The target is a bacterial acyl carrier protein.

Target sequence: MGLDTVELVMAVEDHFQIEIPDDIATTLDTVGLLHKFLVSQLQRRSLLPVDRARVFCELRDIICRQSGVEPEKVVPEAYFVRDLLLD

Starting binder sequence: SLKEKENFLKEQLEKLGNLSDSELKEKRRVFMKIMDVLEEVFGKEKALSFGKDLLKDVKKNKKDSFNKNVKSFEAKIKKLVEAAQ

Computed backbone of the complex, before any changes:
């Protein structure tokens, strides 16, 4: 597990103001899995439906900042390690 | 051996604590070595938990503050090793 992975988890927690339990974080291998988890956690604290697309755009911006990859590579099916080359 | 891994982790923690703020590339390399061994020996969950605590201290610290915390992290390693035996 590399520094980029730890930094990504912490950046996401800080931006969205949530905690990702460490056992759950190790299972979120793809962008889509992380996005789904984020939406579910944000929905727990909101009376209104969460804007899933906006959450994804914000998540994509964080991933691009951490990894330097082009935004078009950040798709739900992308693996953080294999496809986006986070260490 | 587990004792060899414990000694390696302590050595890398002390090295990390002695690196200056201008040595960011070496700090990242040492951090990665620590994380690789933690994951190998204790699994992904414990490695992530330890790594988040360590990175918070590395990012927030002046050198002297992190040096004080190195002993705390070494104590955590000792407890993890004792639990694994």
């Amino acid at each position: 597990m590399g520094l980029d992975t730890v930094e990504l988890v912490m950046a996401v927690e800080d931006h969205f103001q949530i905690e990702i339990p460490d056992d759950i974080a190790t299972t979120l291998d793809t962008v889509g899995l992380l996005h789904k988890f984020l939406v579910s956690q944000l929905q727990r604290r909101s009376l209104l439906p969460v804007d899933r697309a906006r959450v994804f755009c914000e998540l994509r911006d964080i991933i691009c900042r951490q990894s330097g990859v082009e935004p078009e590579k950040v798709v739900p099916e992308a693996y953080f390690v294999r496809d986006l080359l986070l260490d | 051996s587990l004792k060899e891994k414990e000694n390696f982790l302590k050595e890398q923690l002390e090295k990390l604590g002695n690196l200056s703020d201008s040595e960011l590339k070496e700090k990242r390399r040492v951090f990665m070595k620590i994380m690789d061994v933690l994951e190998e020996v204790f699994g992904k969950e414990k490695a992530l938990s330890f790594g988040k605590d360590l990175l918070k201290d590395v990012k927030k610290n002046k050198k002297d503050s992190f040096n004080k915390n190195v002993k705390s992290f070494e104590a955590k390693i000792k407890k993890l090793v004792e639990a694994a035996q």

None of these binders has been made or tested; all structures and binding effects are computed predictions.

Q: Relative to the starting binder, would Lys59Arg be expected to raise or lower binding to the target?

A: Neither; predicted binding stays about the same. On the binder's third helix, lysine and arginine each form a salt bridge with target Glu7, so one positive charge seems to stand in for the other. The starting design remains the running best.

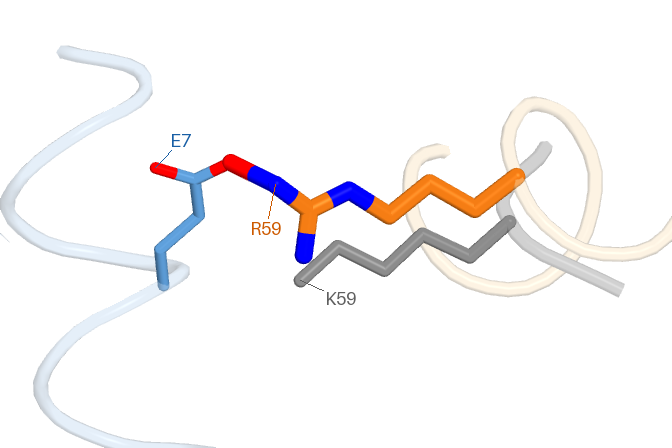
Binder mutation Lys59Arg, with the old side chain in gray, the new one in orange and target Glu7 in blue. In every panel, a dashed line is a polar contact in that particular model; the description keeps to bonds found in a majority of the models.

Q: Would Phe31Leu likely compromise the binder's hold on the target?

A: Unlikely; the hold is predicted to tighten greatly. Phenylalanine, on the binder's second helix, rests against target Leu3 and Val6. Leucine touches only Leu3, which neighbouring binder Met32 now reaches too. A smaller hydrophobic side chain may let the helix settle more comfortably around Leu3. This becomes the running best.

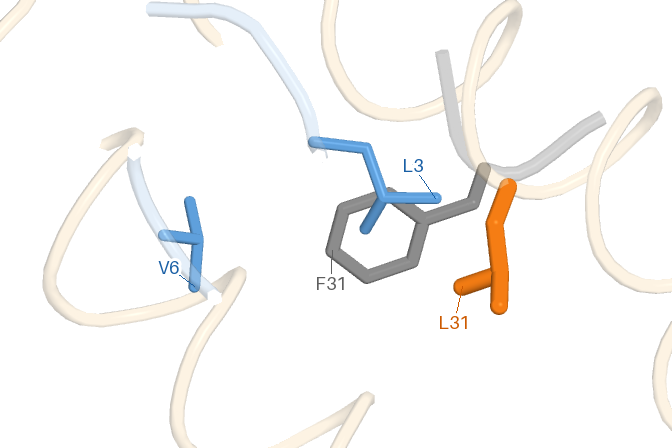
Phe31Leu beside target Leu3 and Val6.

Q: With Leu31 in place, should I prioritize Lys59Arg when choosing which binders to make?

A: Yes; predicted binding rises, and the mutation is carried forward. The salt bridge to target Glu7 persists, while binder Met35 gains contact with target Val6. The contacts do not clearly explain the difference from the first round, but a mutation's value can evidently depend on the rest of the binder.

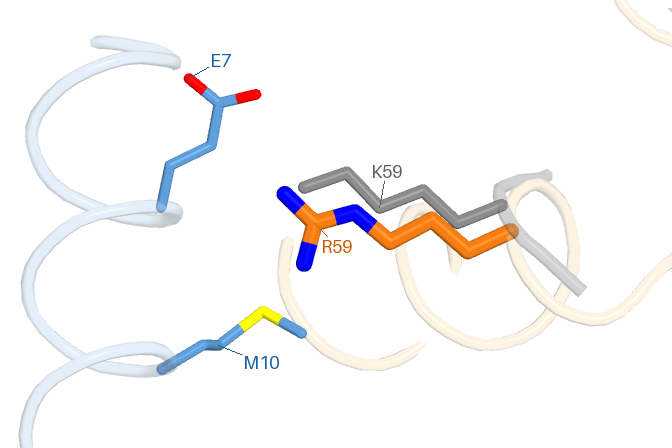
Lys59Arg with target Glu7 and Met10.

Q: Does binding to the target get worse or better with the Leu48Thr variant?

A: Much worse, by prediction, so the running best stands. Leu48, on the binder's third helix, lies against target Met1, Val6 and Asp22. With threonine, the binder cannot be placed reliably on the target. The shorter, more polar side chain probably covers this largely greasy patch poorly.

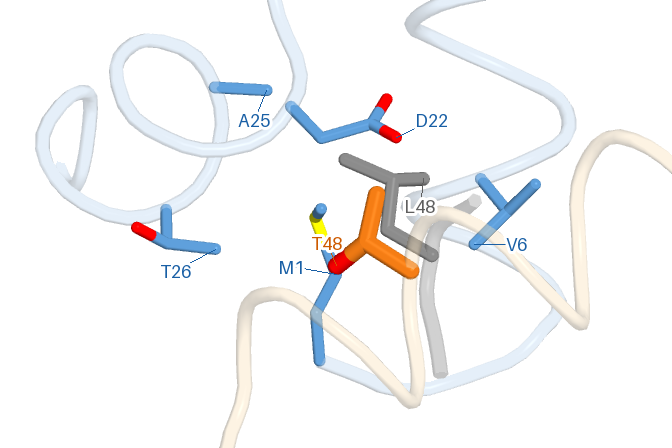
Leu48Thr among target Met1, Val6, Asp22, Ala25 and Thr26.

Q: Weaker or stronger: the binder with Ser49Arg and Asn67Lys?

A: Stronger, as modelled, and both mutations join the running best. On the binder's third helix, Ser49 only grazes target Asp22, whereas arginine lies against it and forms a salt bridge. Position 67, on the fourth helix, makes no lasting target contact before or after.

Elsewhere, binder Lys52 gains a hydrogen bond to the backbone of target Ile20, and binder Leu55 trades target Glu7 for Val6. Binder Met35 leaves Val6, and the charge of binder Glu45 no longer sits close to the like charge of target Asp23. This round cannot assign the gain to either mutation.

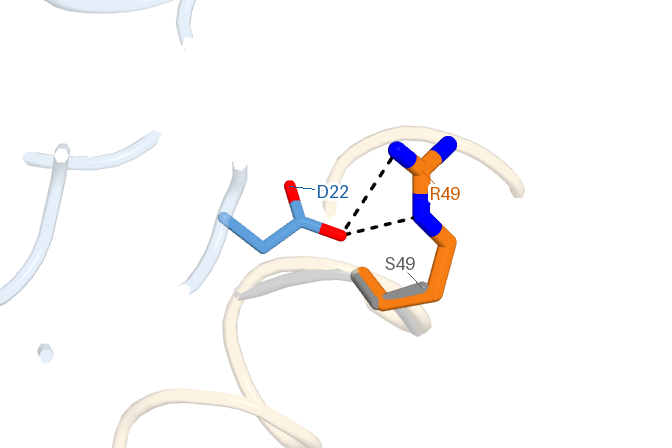
Ser49Arg next to target Asp22.

Q: What is Arg49Phe likely to do to binding?

A: It is predicted to diminish binding sharply and is not kept. The arginine that pairs with target Asp22 is gone, and no dependable bound arrangement emerges. Since earlier designs manage with serine here, the likelier trouble is a bulky, nonpolar ring beside an acidic group.

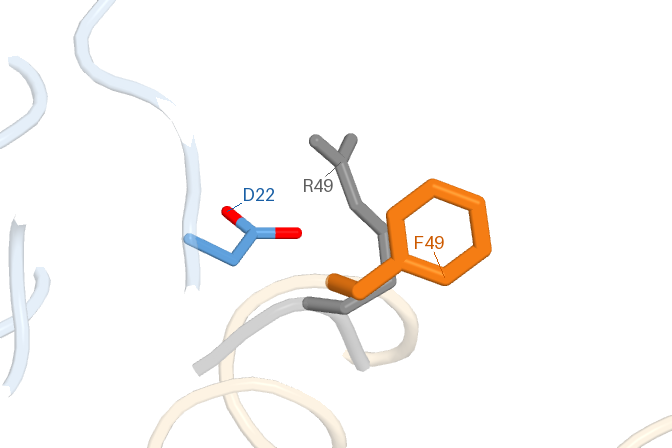
Arg49Phe near target Asp22, with the variant overlaid on the earlier design's pose.

Q: Relative to the running best, would Arg28Phe with Lys44Ile be expected to raise or lower binding?

A: The pair is expected to lower it greatly, and neither is retained. Binder Arg28, on the second helix, touches target Leu3 and forms salt bridges with Asp4 and Glu7. Binder Lys44, on the third, rests on target Thr26. The variant's placement is uncertain. Removing positive charges that face an acidic target is a plausible cause, though the mutations' effects cannot be separated.

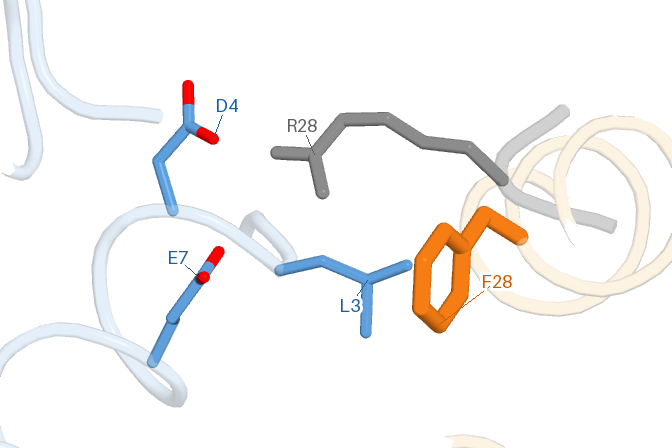
Arg28Phe with target Leu3, Asp4 and Glu7.

Q: Would Leu48Gln likely compromise the binder's hold on the target?

A: Yes, severely, according to the prediction. Leucine's contacts with target Met1, Val6 and Asp22 give way to a complex with no well-defined arrangement. Glutamine has more reach than threonine, but its polar amide is probably ill suited to covering methionine and valine. Leucine stays.

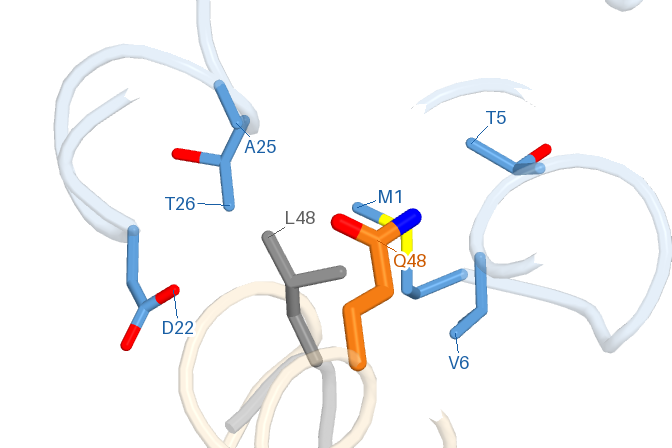
Leu48Gln superimposed on the earlier design's pose, with nearby target residues including Met1, Val6 and Asp22.

Q: Should I prioritize Met32Val when choosing which binders to make?

A: No; predicted binding falls, and the running best keeps methionine. Either side chain touches target Leu3 from the binder's second helix, so the contacts alone do not explain the drop. Valine is shorter and less favourable in helices, and either property might matter.

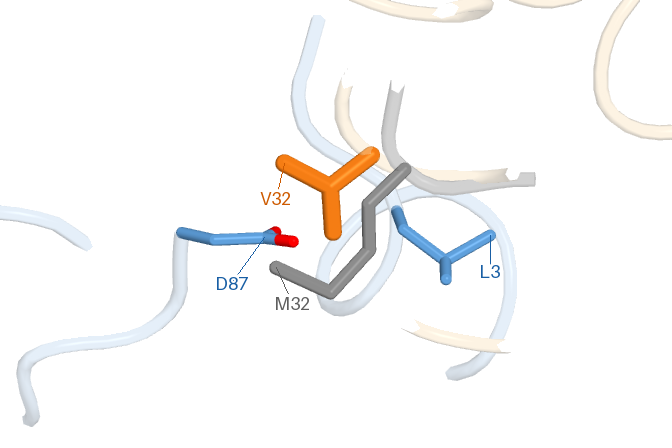
Met32Val with target Leu3 and Asp87.

Q: Can you tell me whether binding gets worse or better with the Leu48Val variant?

A: Far worse, as computed, so it is set aside. Valine still touches target Met1 and Asp22 but loses Val6, and binder Glu45 again brings its negative charge near target Asp23. Hydrophobic character alone seems insufficient here: the position appears to need leucine's reach as well.

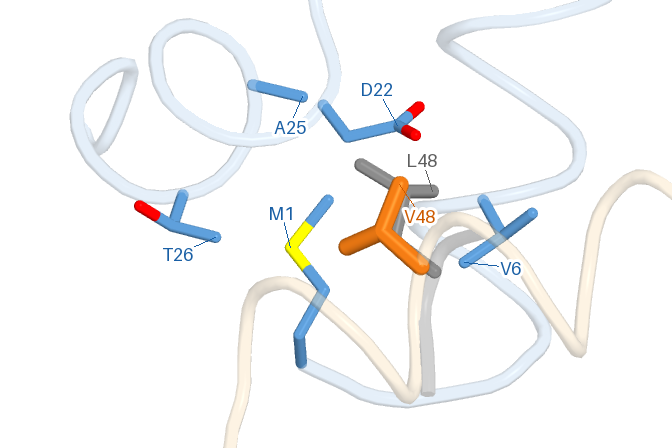
Leu48Val amid target Met1, Val6, Asp22, Ala25 and Thr26.

Q: Weaker or stronger: the binder with Arg59Pro?

A: Much weaker, by prediction, and arginine stays. Proline gives up the salt bridge to target Glu7 and makes no consistent contact in return, while binder Met35 loses touch with target Leu3. Proline also lacks the backbone hydrogen used in helical hydrogen bonds, so it may distort the binder's third helix.

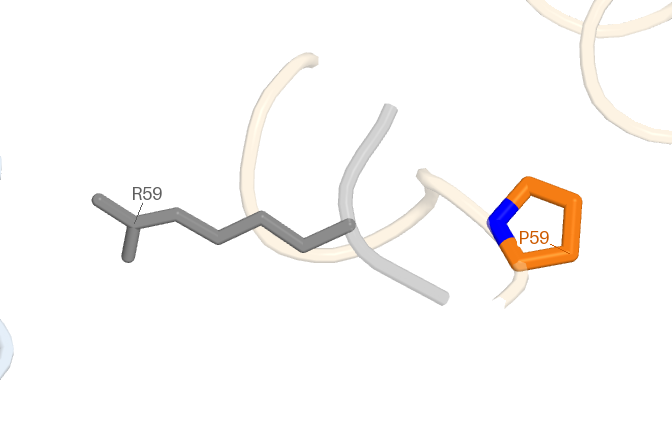
Arg59Pro, with the old binder overlaid on the new pose and no target residue near enough to draw.

Q: What are Arg28Ala and Glu45Tyr together likely to do to binding?

A: They are predicted to diminish it greatly, leaving the running best unchanged. Alanine lacks the length and charge with which binder Arg28 engages target Leu3, Asp4 and Glu7. Tyrosine puts a large ring where Glu45, on the binder's third helix, meets target Asp22 and Asp23. No trustworthy complex results, and either mutation or both could be responsible.

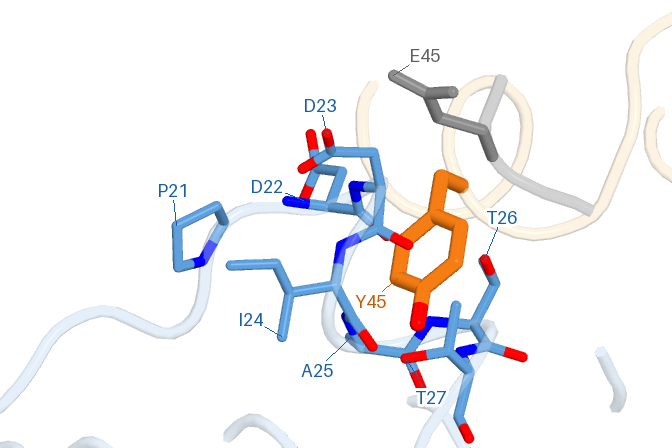
Glu45Tyr laid onto the earlier design's pose, beside the target stretch from Pro21 to Thr27.

Q: Relative to the running best, would Leu48Lys be expected to raise or lower binding?

A: A large fall is expected, and the mutation is dropped. Where leucine fits against target Met1, Val6 and Asp22, the lysine variant finds no convincing fit. A positive charge might look attractive near Asp22, but the cost of burying it beside hydrophobic side chains probably outweighs that attraction.

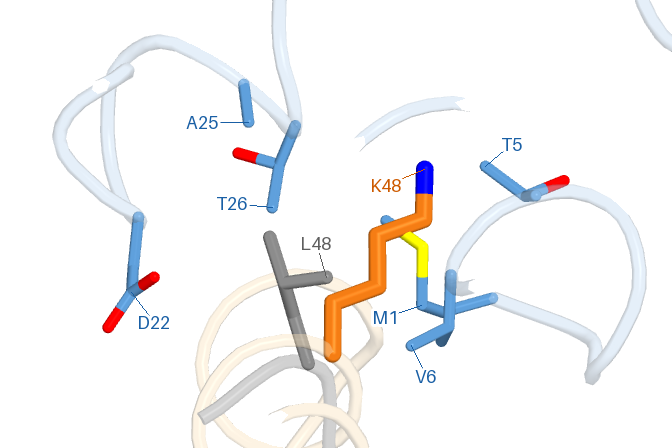
Leu48Lys overlaid on the earlier design's pose, among target residues including Met1, Val6 and Asp22.

Q: Would Arg49Ser likely compromise the binder's hold on the target?

A: Unlikely; the predicted hold stays about the same, and the running best keeps arginine. Serine gives up the salt bridge and merely brushes target Asp22, so that bridge appears dispensable. The earlier gain from Ser49Arg with Asn67Lys therefore cannot simply be credited to arginine. Binder Lys67 may contribute, though no direct contact explains how.

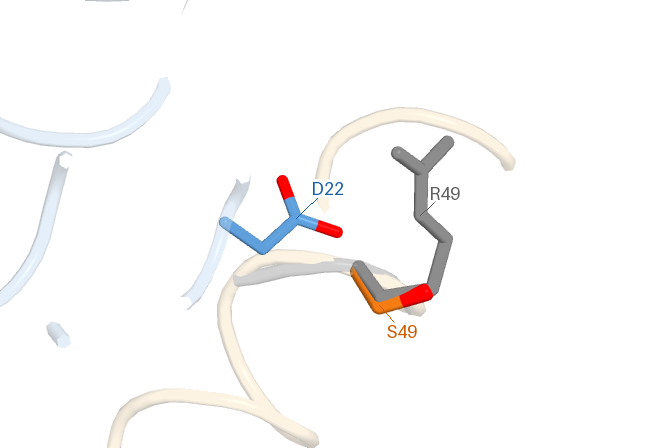
Arg49Ser beside target Asp22.

Q: Should Leu31Gln be a priority when choosing which binders to make?

A: No; computed binding falls, so leucine is retained. Glutamine still touches target Leu3, but binder Arg59 loses its salt bridge with target Glu7, which binder Leu55 now contacts. Taken with the phenylalanine result, this suggests that position 31 prefers a side chain both moderate in size and nonpolar.

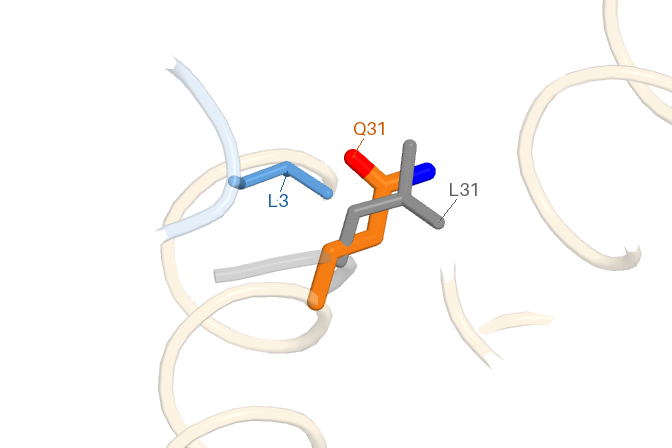
Leu31Gln next to target Leu3.

Q: Does binding get worse or better with the variant carrying Ala47Ser and Leu55Phe?

A: Far worse, as modelled, and neither is carried forward. On the binder's third helix, Ala47 scarcely reaches target Met1, while Leu55 nestles among target Leu3, Val6 and Met10. How the variant would sit on the target is unclear. Phenylalanine may crowd that patch, or serine may weaken the helix; this round does not distinguish them.

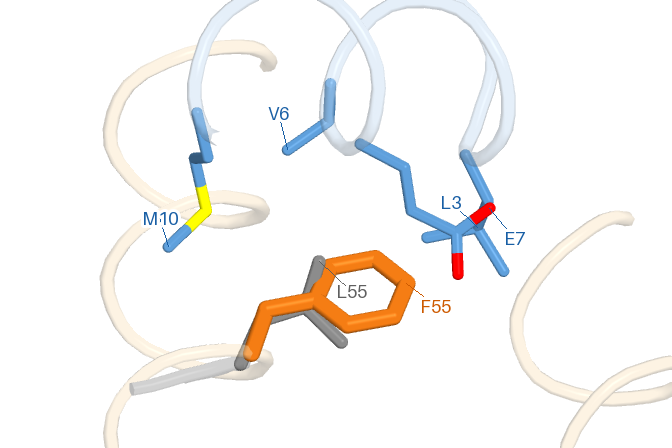
Leu55Phe with target Leu3, Val6, Glu7 and Met10.

Q: Weaker or stronger: the binder with Gly51Phe and Lys52Arg?

A: Much weaker, in the prediction, so the running best stands. Both sit on the binder's third helix. Gly51 has only glancing contact with target Val6, whereas phenylalanine presses against Leu3 and Val6. Arginine preserves lysine's links to the target (salt bridges with Glu13 and Asp22, a hydrogen bond to the Ile20 backbone and contact with Met10), except for the contact with Val9.

Binder Met35 also shifts from target Leu3 to Met1, binder Glu39 stops resting against Met1, and binder Glu45 nears the like charge of target Asp23. The added bulk may push the interface out of alignment, though neither mutation is tried alone.

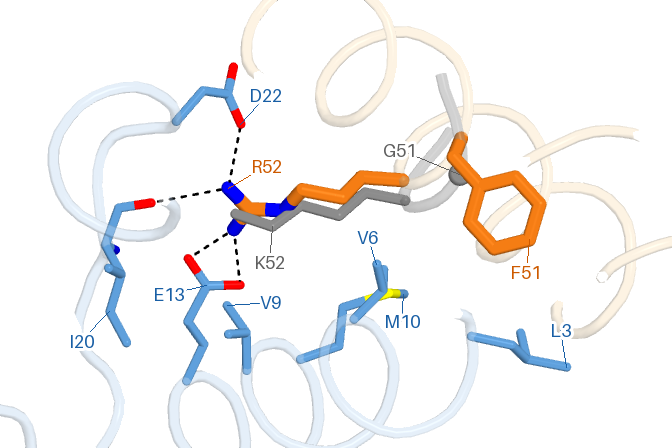
Gly51Phe and Lys52Arg with target Leu3, Val6, Val9, Met10, Glu13, Ile20 and Asp22.

Q: What are Arg28Glu and Arg49Glu likely to do to binding?

A: They are expected to diminish it steeply and are not adopted. Binder Arg28 pairs with target Asp4 and Glu7, and binder Arg49 with target Asp22. With both charges reversed, no reliable binding geometry is found. Repulsion from these acidic residues is a reasonable inference, although each mutation's share is unknown.

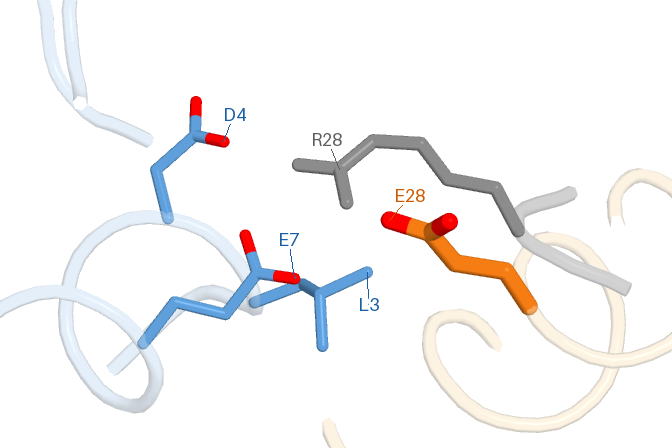
Arg28Glu superimposed on the earlier design's pose, near target Leu3, Asp4 and Glu7.

The best design overall carries Phe31Leu, Ser49Arg, Lys59Arg and Asn67Lys. It is predicted to bind far better than the start, with a confidently modelled interface.

Final binder sequence: SLKEKENFLKEQLEKLGNLSDSELKEKRRVLMKIMDVLEEVFGKEKALRFGKDLLKDVRKNKKDSFKKNVKSFEAKIKKLVEAAQ

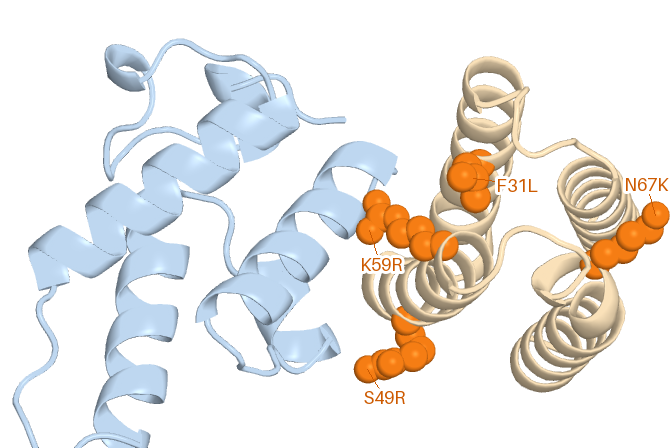
The whole final complex, with the target in pale blue, the binder in pale orange and side chains that differ from the start as orange spheres.

The predictions favor a binder whose second and third helices cover target Met1, Leu3, Val6 and Met10 with well-sized hydrophobic side chains. Binder Leu48 is the clearest case, as shorter, polar and charged replacements all fare far worse. Leucine also does better than phenylalanine or glutamine at binder position 31, and methionine better than valine at 32. Binder Met35 and Leu55 complete this surface, while binder Glu39 hydrogen-bonds to the backbone of target Met1.

Around that patch, the predictions favor positive side chains facing the target's acids: binder Arg28 toward Asp4 and Glu7, binder Lys52 toward Glu13 and Asp22, and binder Arg59 toward Glu7. The evidence for 28 and 52 is less direct, since they change only alongside other positions. Binder position 49 accepts arginine or serine. The predictions argue against phenylalanine at 49, proline at 59, and combinations that strip the positive charge from 28 or add aromatic bulk at 51 or 55.